# Side chains at the interface with a leucine-rich repeat protein

The binder covered a surface of helices, loops and an exposed strand on a leucine-rich repeat domain-containing protein from Nitrospinota. It was an 86-residue minibinder with one strand and three helices. All structures and binding effects described here came from computation, not laboratory measurement.

Target sequence: MSKVEKMLKENISEDGTVLNLRDKFLGLRGTMELAEKPALATVKKLVLPGNQCADEGAEALANSPYLGNVEMLNLNHNDIGDDGAIAIANSDKLPNLTSLSMFGNVIGDEGAKALAESPNSKKYIKLDLYKNQISAVGNKYLTESEMLKNCEELEIYRD

Starting binder: MSSSSRRRIRFYDDNDPEEDEEYEKDYRQYLSLRSLQKEVFRAAEKGLSDEEVREFLERLQEEYKDVLRERGLNIEEIYENALGFD

Co-folded model of the target and the binder:
């Protein structure tokens, strides 16, 4: 049994709907391995803050065939930049995602634009991009977005 | 053009000062943990001897002792995780 499988079994809720791997130091490779685990298929709340997954880890999650039930994704503090944010924004593998938190990453205006313009963002009730690298240009994309009109909690940095 | 009256937009400068201080502390801790993670993964890639590992972990424990204590993190566990993901 791999380290990731053991960690998953030890940290998943009894009904399989909540997985909390806060501060497990997965790195990009641990996150890539996690993204391939079928046990994620029952997960509705996926909590991964502080794992340094980087853009490649975010891309692996965005391409995972097993995140179809995820409603809340917490990727706070993971060194994710524009490429990772774009991958999440444009994924067709996250059909139920309504709460996305990416607080404390390194997302810039291009990532913000992708999140603001993606049709997937019509589903977001919460989008947390606080403590990123988004300038007034990126903030304008987000605040003027028709795709984010249903977003009740939009957390951004004001330039 | 429609705008949602339910939409909440939070800007950095609009935050409660106490809330900002908590976020800043959390962010500084994660910058420190990012530095620690980079050292750990670099060491795991090198394939250190047992004695080199012991000296490495003793140094990291001392260098990062405040963030490790405050976050309740164990340096040996962090290193073992990195080996398992490497």
């Amino acid at each position: 049994m791999s380290k990731v499988e053991k960690m998953l079994k030890e940290n998943i809720s009894e009904d399989g709907t909540v997985l909390n791997l806060r501060d497990k130091f997965l790195g990009l490779r641990g996150t890539m391995e996690l993204a391939e685990k079928p046990a994620l298929a029952t997960v509705k709340k996926l909590v991964l803050p502080g794992n340094q997954c980087a853009d490649e880890g975010a891309e692996a999650l965005a391409n995972s065939p097993y995140l179809g039930n995820v409603e809340m994704l917490n990727l706070n503090h993971n060194d994710i930049g524009d490429d990772g944010a774009i991958a999440i924004a444009n994924s067709d593998k996250l059909p139920n995602l309504t709460s996305l938190s990416m607080f404390g990453n390194v997302i810039g205006d291009e990532g913000a634009k992708a999140l603001a313009e993606s049709p997937n963002s019509k589903k977001y009730i919460k989008l947390d991009l606080y403590k990123n690298q988004i300038s007034a240009v990126g903030n304008k994309y987000l605040t003027e977005s028709e795709m984010l009109k249903n977003c009740e909690e939009l957390e951004i940095y004001r330039d | 053009m429609s705008s949602s009256s339910r939409r909440r937009i939070r800007f950095y400068d609009d935050n409660d000062p106490e809330e900002d201080e908590e976020y800043e502390k959390d962010y500084r801790q994660y910058l420190s943990l990012r530095s620690l993670q980079k050292e750990v993964f670099r060491a795991a890639e090198k394939g250190l001897s047992d004695e080199e590992v012991r000296e490495f972990l003793e140094r990291l424990q001392e260098e990062y002792k405040d963030v490790l204590r405050e976050r309740g993190l164990n340096i040996e566990e962090i290193y073992e995780n990195a080996l398992g993901f490497d």

Swapped residues always belong to the binder, and their contact partners to the target.

## Candidate 1

The swaps were phenylalanine 11 to isoleucine, asparagine 15 to aspartate and arginine 34 to isoleucine. Phe11, on the strand, lay against target Ile156 and Arg158, Asn15 had no steady partner, and Arg34 formed a salt bridge with Asp79.

All told, the variant was predicted to bind no differently, and the starting design stayed. Ile11 kept both partners, Asp15 found none, and Ile34 only grazed Gln52. Binder Tyr12 gained a backbone hydrogen bond to Arg158, possibly offsetting the lost bridge.

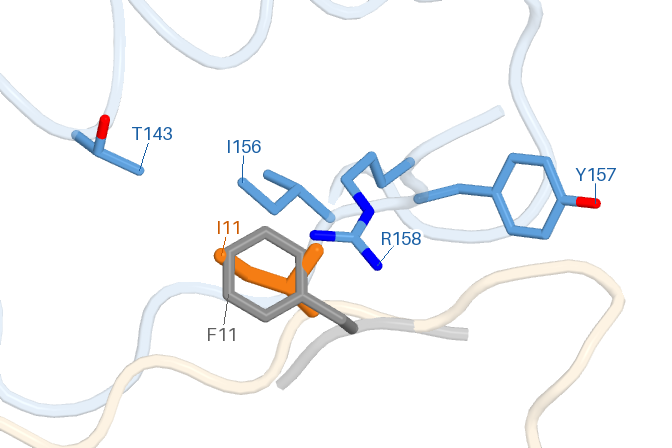
Phenylalanine 11 to isoleucine near target Ile156 and Arg158, with the old side chain gray, the new one orange and target residues blue. Throughout, dashed lines are the polar contacts of just the one model drawn; a bond that most other predictions lack is treated as absent in the text.

## Candidate 2

This candidate changed arginine 10 to leucine, leucine 33 to valine and phenylalanine 85 to methionine. Arg10 bonded through its backbone to target Leu154 and Ile156 and paired with Glu155. Leu33 touched Phe25, while Phe85, in the third helix, rested against Val4, Met7, Phe25, Leu26 and Gly30.

With these swaps, the predicted complex was weaker, and they were dropped. The binder could not be placed reliably. Lost hydrophobic packing was a plausible but unconfirmed cause.

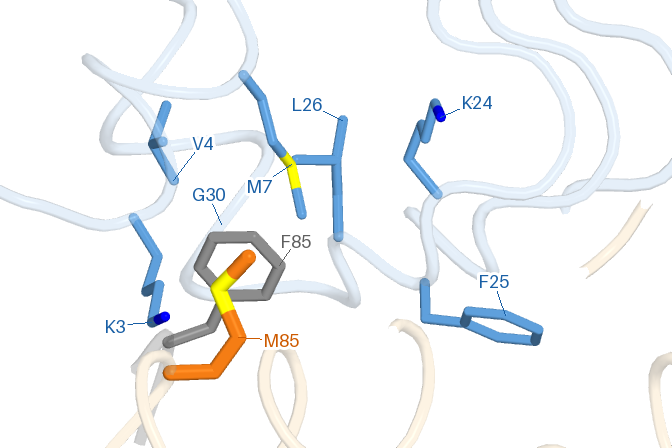
Phenylalanine 85 to methionine near target Val4, Met7, Phe25 and Leu26.

## Candidate 3

Next came arginine 10 to lysine, arginine 71 to glycine and phenylalanine 85 to isoleucine. Besides the strand contacts and hydrophobic patch, this involved Arg71, which paired with target Asp23 near the like-charged Arg22.

The swaps weakened predicted binding and were discarded. The binder's position was again uncertain, so contacts offered no explanation.

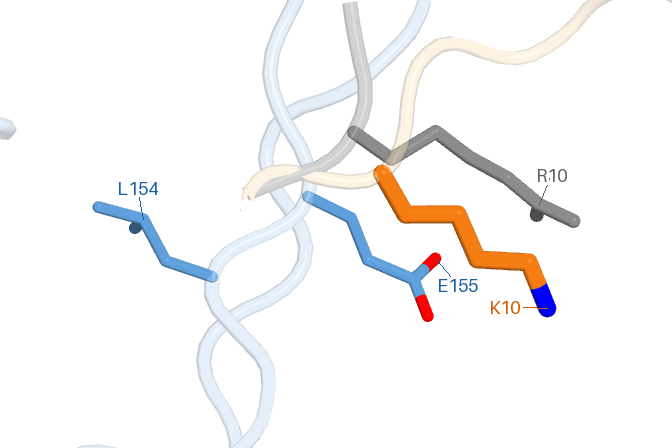
Arginine 10 to lysine beside target Leu154 and Glu155.

## Candidate 4

The swaps were arginine 10 to methionine, beside target Glu155, and phenylalanine 85 to tyrosine, on the hydrophobic patch.

This form was predicted to perform on a par with the best design so far, which stayed. Met10 lost the salt bridge but still touched Glu155 and bonded to the Leu154 backbone. Tyr85 kept most of its patch. A positive charge at 10 thus seemed dispensable, while a ring at 85 may have mattered.

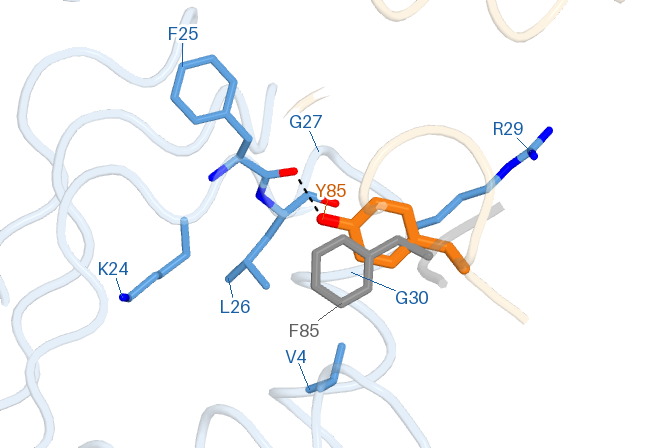
Phenylalanine 85 to tyrosine near target Val4, Phe25, Leu26 and Gly30.

## Candidate 5

Two loop positions changed: arginine 7 to asparagine and leucine 73 to glycine. Arg7 hydrogen-bonded to the backbone of target Leu142 and Thr143, and Leu73 leaned on Asp23.

Overall, the variant was expected to bind more weakly and was set aside. No dependable arrangement emerged. Both swaps shortened contacting side chains, so either could have been responsible.

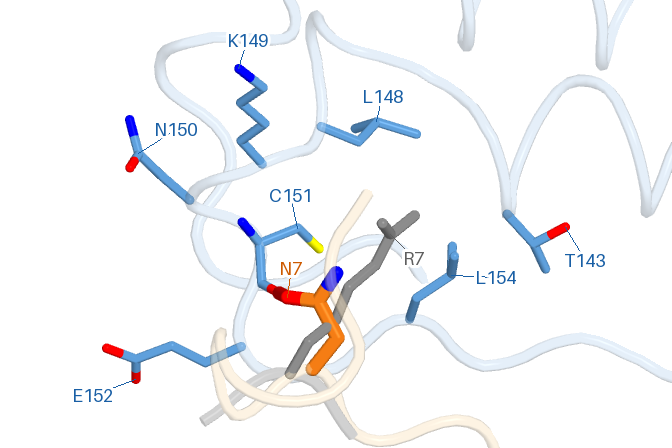
Arginine 7 to asparagine near target Thr143, Lys149 and Cys151.

## Candidate 6

The only swap was asparagine 81 to threonine. Asn81, in the third helix, touched target Lys3 and Met7 and hydrogen-bonded to the Lys24 backbone.

The modelled complex was no tighter or weaker, so Asn81 stayed. Thr81 lost the hydrogen bond but added contact with Phe25, apparently an even trade.

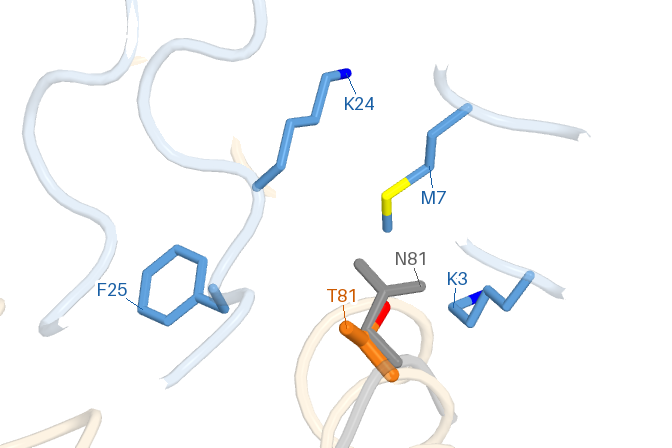
Asparagine 81 to threonine among target Lys3, Met7, Lys24 and Phe25.

## Candidate 7

This candidate combined tyrosine 12 to phenylalanine with tyrosine 23 to lysine. Tyr12 lay against target Tyr130, and Tyr23, in the first helix, against Phe103.

The pair improved predicted binding and became part of the best design so far. Both contacts survived, and Lys23 added salt bridges to target Asp128 and Glu155. Lysine probably suited this site because its carbon chain could lie along a ring while its charged tip reached the acids, although neither swap was tested alone.

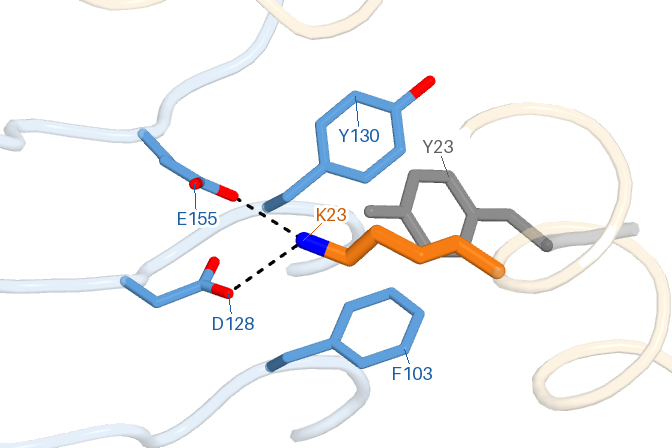
Tyrosine 23 to lysine among target Phe103, Asp128, Tyr130 and Glu155.

## Candidate 8

The swaps were aspartate 26 to tyrosine, tyrosine 27 to glutamate and aspartate 86 to glutamine. Asp26 hydrogen-bonded to target His77, Tyr27 touched Gly104 and Lys131, and Asp86 brushed Arg29.

This form was predicted to perform worse than the best design so far and was dropped. Tyr26 lay against His77 and bonded to Arg22, while Gln86 remained peripheral. Glu27 paired with Lys131, but binder Glu24 lost its links to Lys131 and Tyr130. The two glutamates may have competed for one partner.

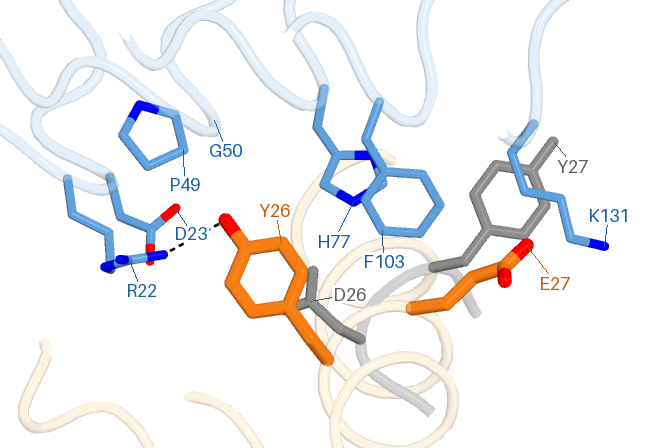
Aspartate 26 to tyrosine and tyrosine 27 to glutamate near target Arg22, His77 and Lys131.

## Candidate 9

A single swap, arginine 34 to tyrosine, replaced the first-helix partner of target Asp79.

On balance, the variant was predicted to bind no differently, and Arg34 stayed. Tyr34 settled against Gln52 instead. As in candidate 1, the salt bridge appeared expendable.

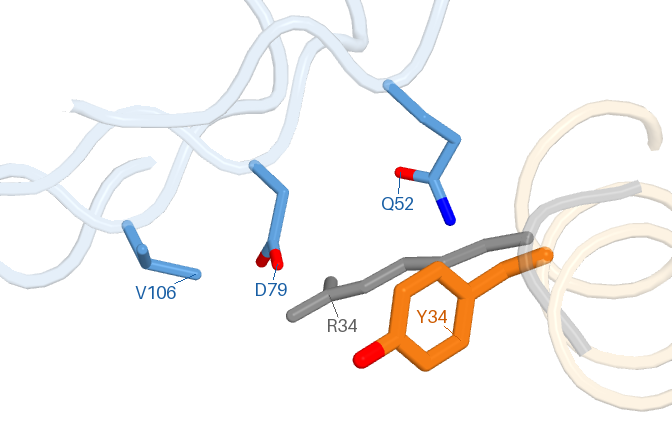
Arginine 34 to tyrosine near target Gln52 and Asp79.

## Candidate 10

Here the swaps were arginine 10 to leucine and arginine 71 to glutamate. Arg10 now paired with target Glu153, and Arg71 still paired with Asp23.

The computed complex was far weaker, and both were rejected. The binder had no reliable placement. Glu71 might have repelled Asp23, but Leu10 had also appeared in an earlier losing candidate, leaving the cause unresolved.

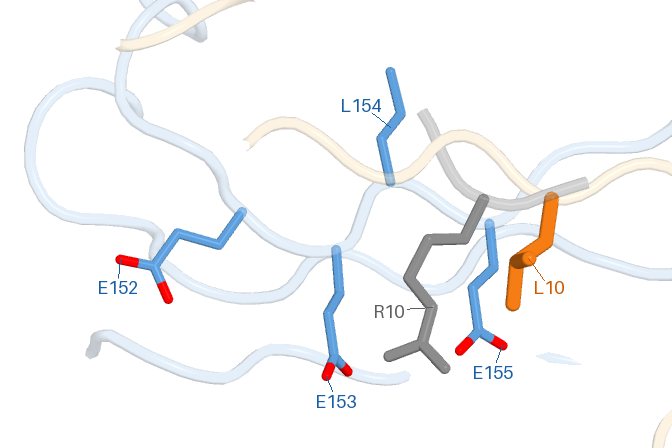
Arginine 10 to leucine beside target Glu153 and Glu155.

## Candidate 11

The lone swap was glycine 84 to tyrosine. Gly84, late in the third helix, scarcely reached target Lys3.

It improved predicted binding and was carried forward. Tyr84 rested against Lys3, probably supplying a broad surface for the lysine's carbon chain. Replacing flexible glycine may also have steadied the helix.

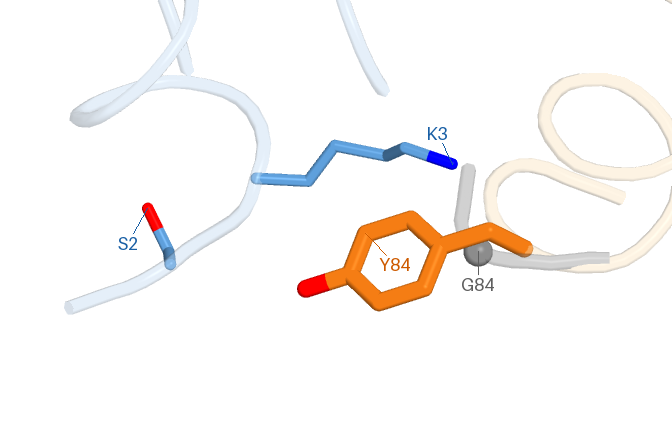
Glycine 84 to tyrosine beside target Ser2 and Lys3.

## Candidate 12

The swaps were arginine 8 to tyrosine, phenylalanine 12 to tryptophan and tyrosine 30 to lysine. Arg8 bonded to the backbone of target Glu152 and Leu154 and paired with Glu155. Phe12 now skimmed Ile156, Tyr157 and Arg158, and Tyr30 touched His77.

This form was predicted to perform far worse than the best design so far and was discarded. Tyr8 kept the backbone bonds but lost the salt bridge, and Trp12 met Tyr130 and Tyr157. Lys30 paired with Asp23 but approached the positive Arg22. That repulsion or the lost bridge may have outweighed the gains.

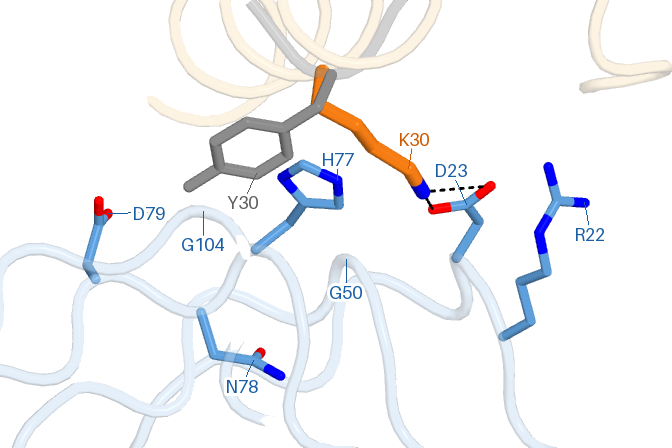
Tyrosine 30 to lysine near target Arg22, Asp23 and His77.

## Candidate 13

This candidate changed glutamate 24 to methionine, tyrosine 84 to aspartate and phenylalanine 85 to valine. Glu24 paired with target Lys131, Tyr84 touched Lys3, and Phe85 covered the hydrophobic patch.

Taken together, the swaps gave much weaker predicted binding and were dropped. Met24 touched Lys131 without a salt bridge, Asp84 formed one with Lys3, and Val85 hardly reached the patch. Lost packing at the helix end was a likely contributor, consistent with the other nonaromatic swaps at 85.

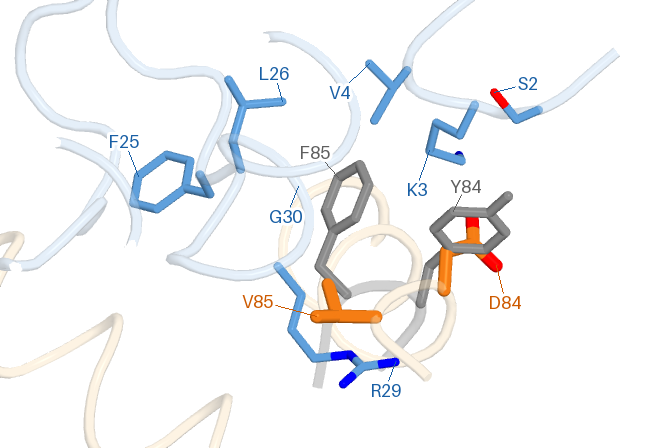
Phenylalanine 85 to valine and tyrosine 84 to aspartate near target Lys3, Val4 and Leu26.

## Candidate 14

The swaps were tyrosine 30 to histidine and arginine 69 to glutamate. Tyr30 lay against target His77, while Arg69, in the second helix, had no steady partner.

The predicted complex was about as tight as before, and neither was kept. His30 preserved the His77 contact, suggesting a smaller ring sufficed, and Glu69 found no partner.

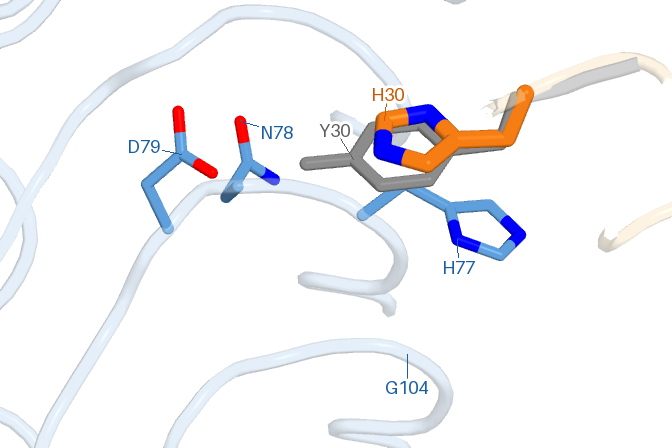
Tyrosine 30 to histidine near target His77 and Asp79.

## Candidate 15

This candidate combined asparagine 15 to leucine, tyrosine 30 to histidine and alanine 82 to valine. Of the old residues, only Tyr30 had a steady partner, target His77.

The swaps improved predicted binding, and all were kept. Leu15 made no lasting contact, His30 stayed against His77, and Val82, in the third helix, reached target Phe25. That added hydrophobic contact was a plausible reason, though it was never isolated.

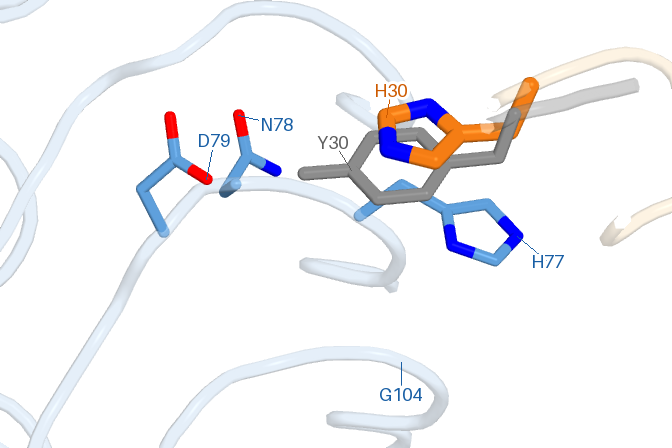
Tyrosine 30 to histidine beside target His77 and Asn78.

## What the target favored

Candidate 15 was the best overall, carrying Phe12, Leu15, Lys23, His30, Val82 and Tyr84. It was predicted to bind far better than the starting design, with a confidently modelled interface.

Final binder: MSSSSRRRIRFFDDLDPEEDEEKEKDYRQHLSLRSLQKEVFRAAEKGLSDEEVREFLERLQEEYKDVLRERGLNIEEIYENVLYFD

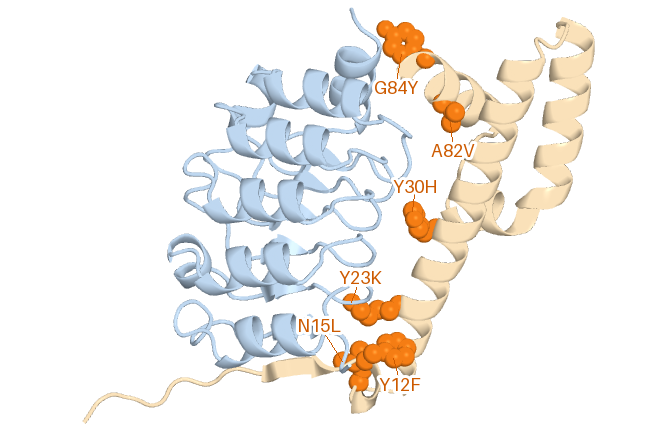
The final complex, with the target pale blue, the binder pale orange and side chains differing from the start as orange spheres.

The predictions favored a binder strand paired with target residues 152 to 156 through binder positions 8 and 10. Along the first helix, they favored lysine at 23 for target Asp128 and Glu155, an acid at 24 for Lys131, and a ring at 30 against His77. In the third helix, they favored a small hydrophobe at 82 for target Phe25, tyrosine at 84 for Lys3, and an aromatic ring at 85 for the patch around Val4 and Leu26. Positions 11, 34 and 81 tolerated the alternatives tried.

Judging from combined swaps, the changes to avoid were nonaromatic residues at 85, leucine or lysine at 10, lysine at 30, removal of binder Arg7, Arg8, Arg71 or Leu73, and a second acid crowding target Lys131. A new salt bridge did not by itself guarantee better predicted binding.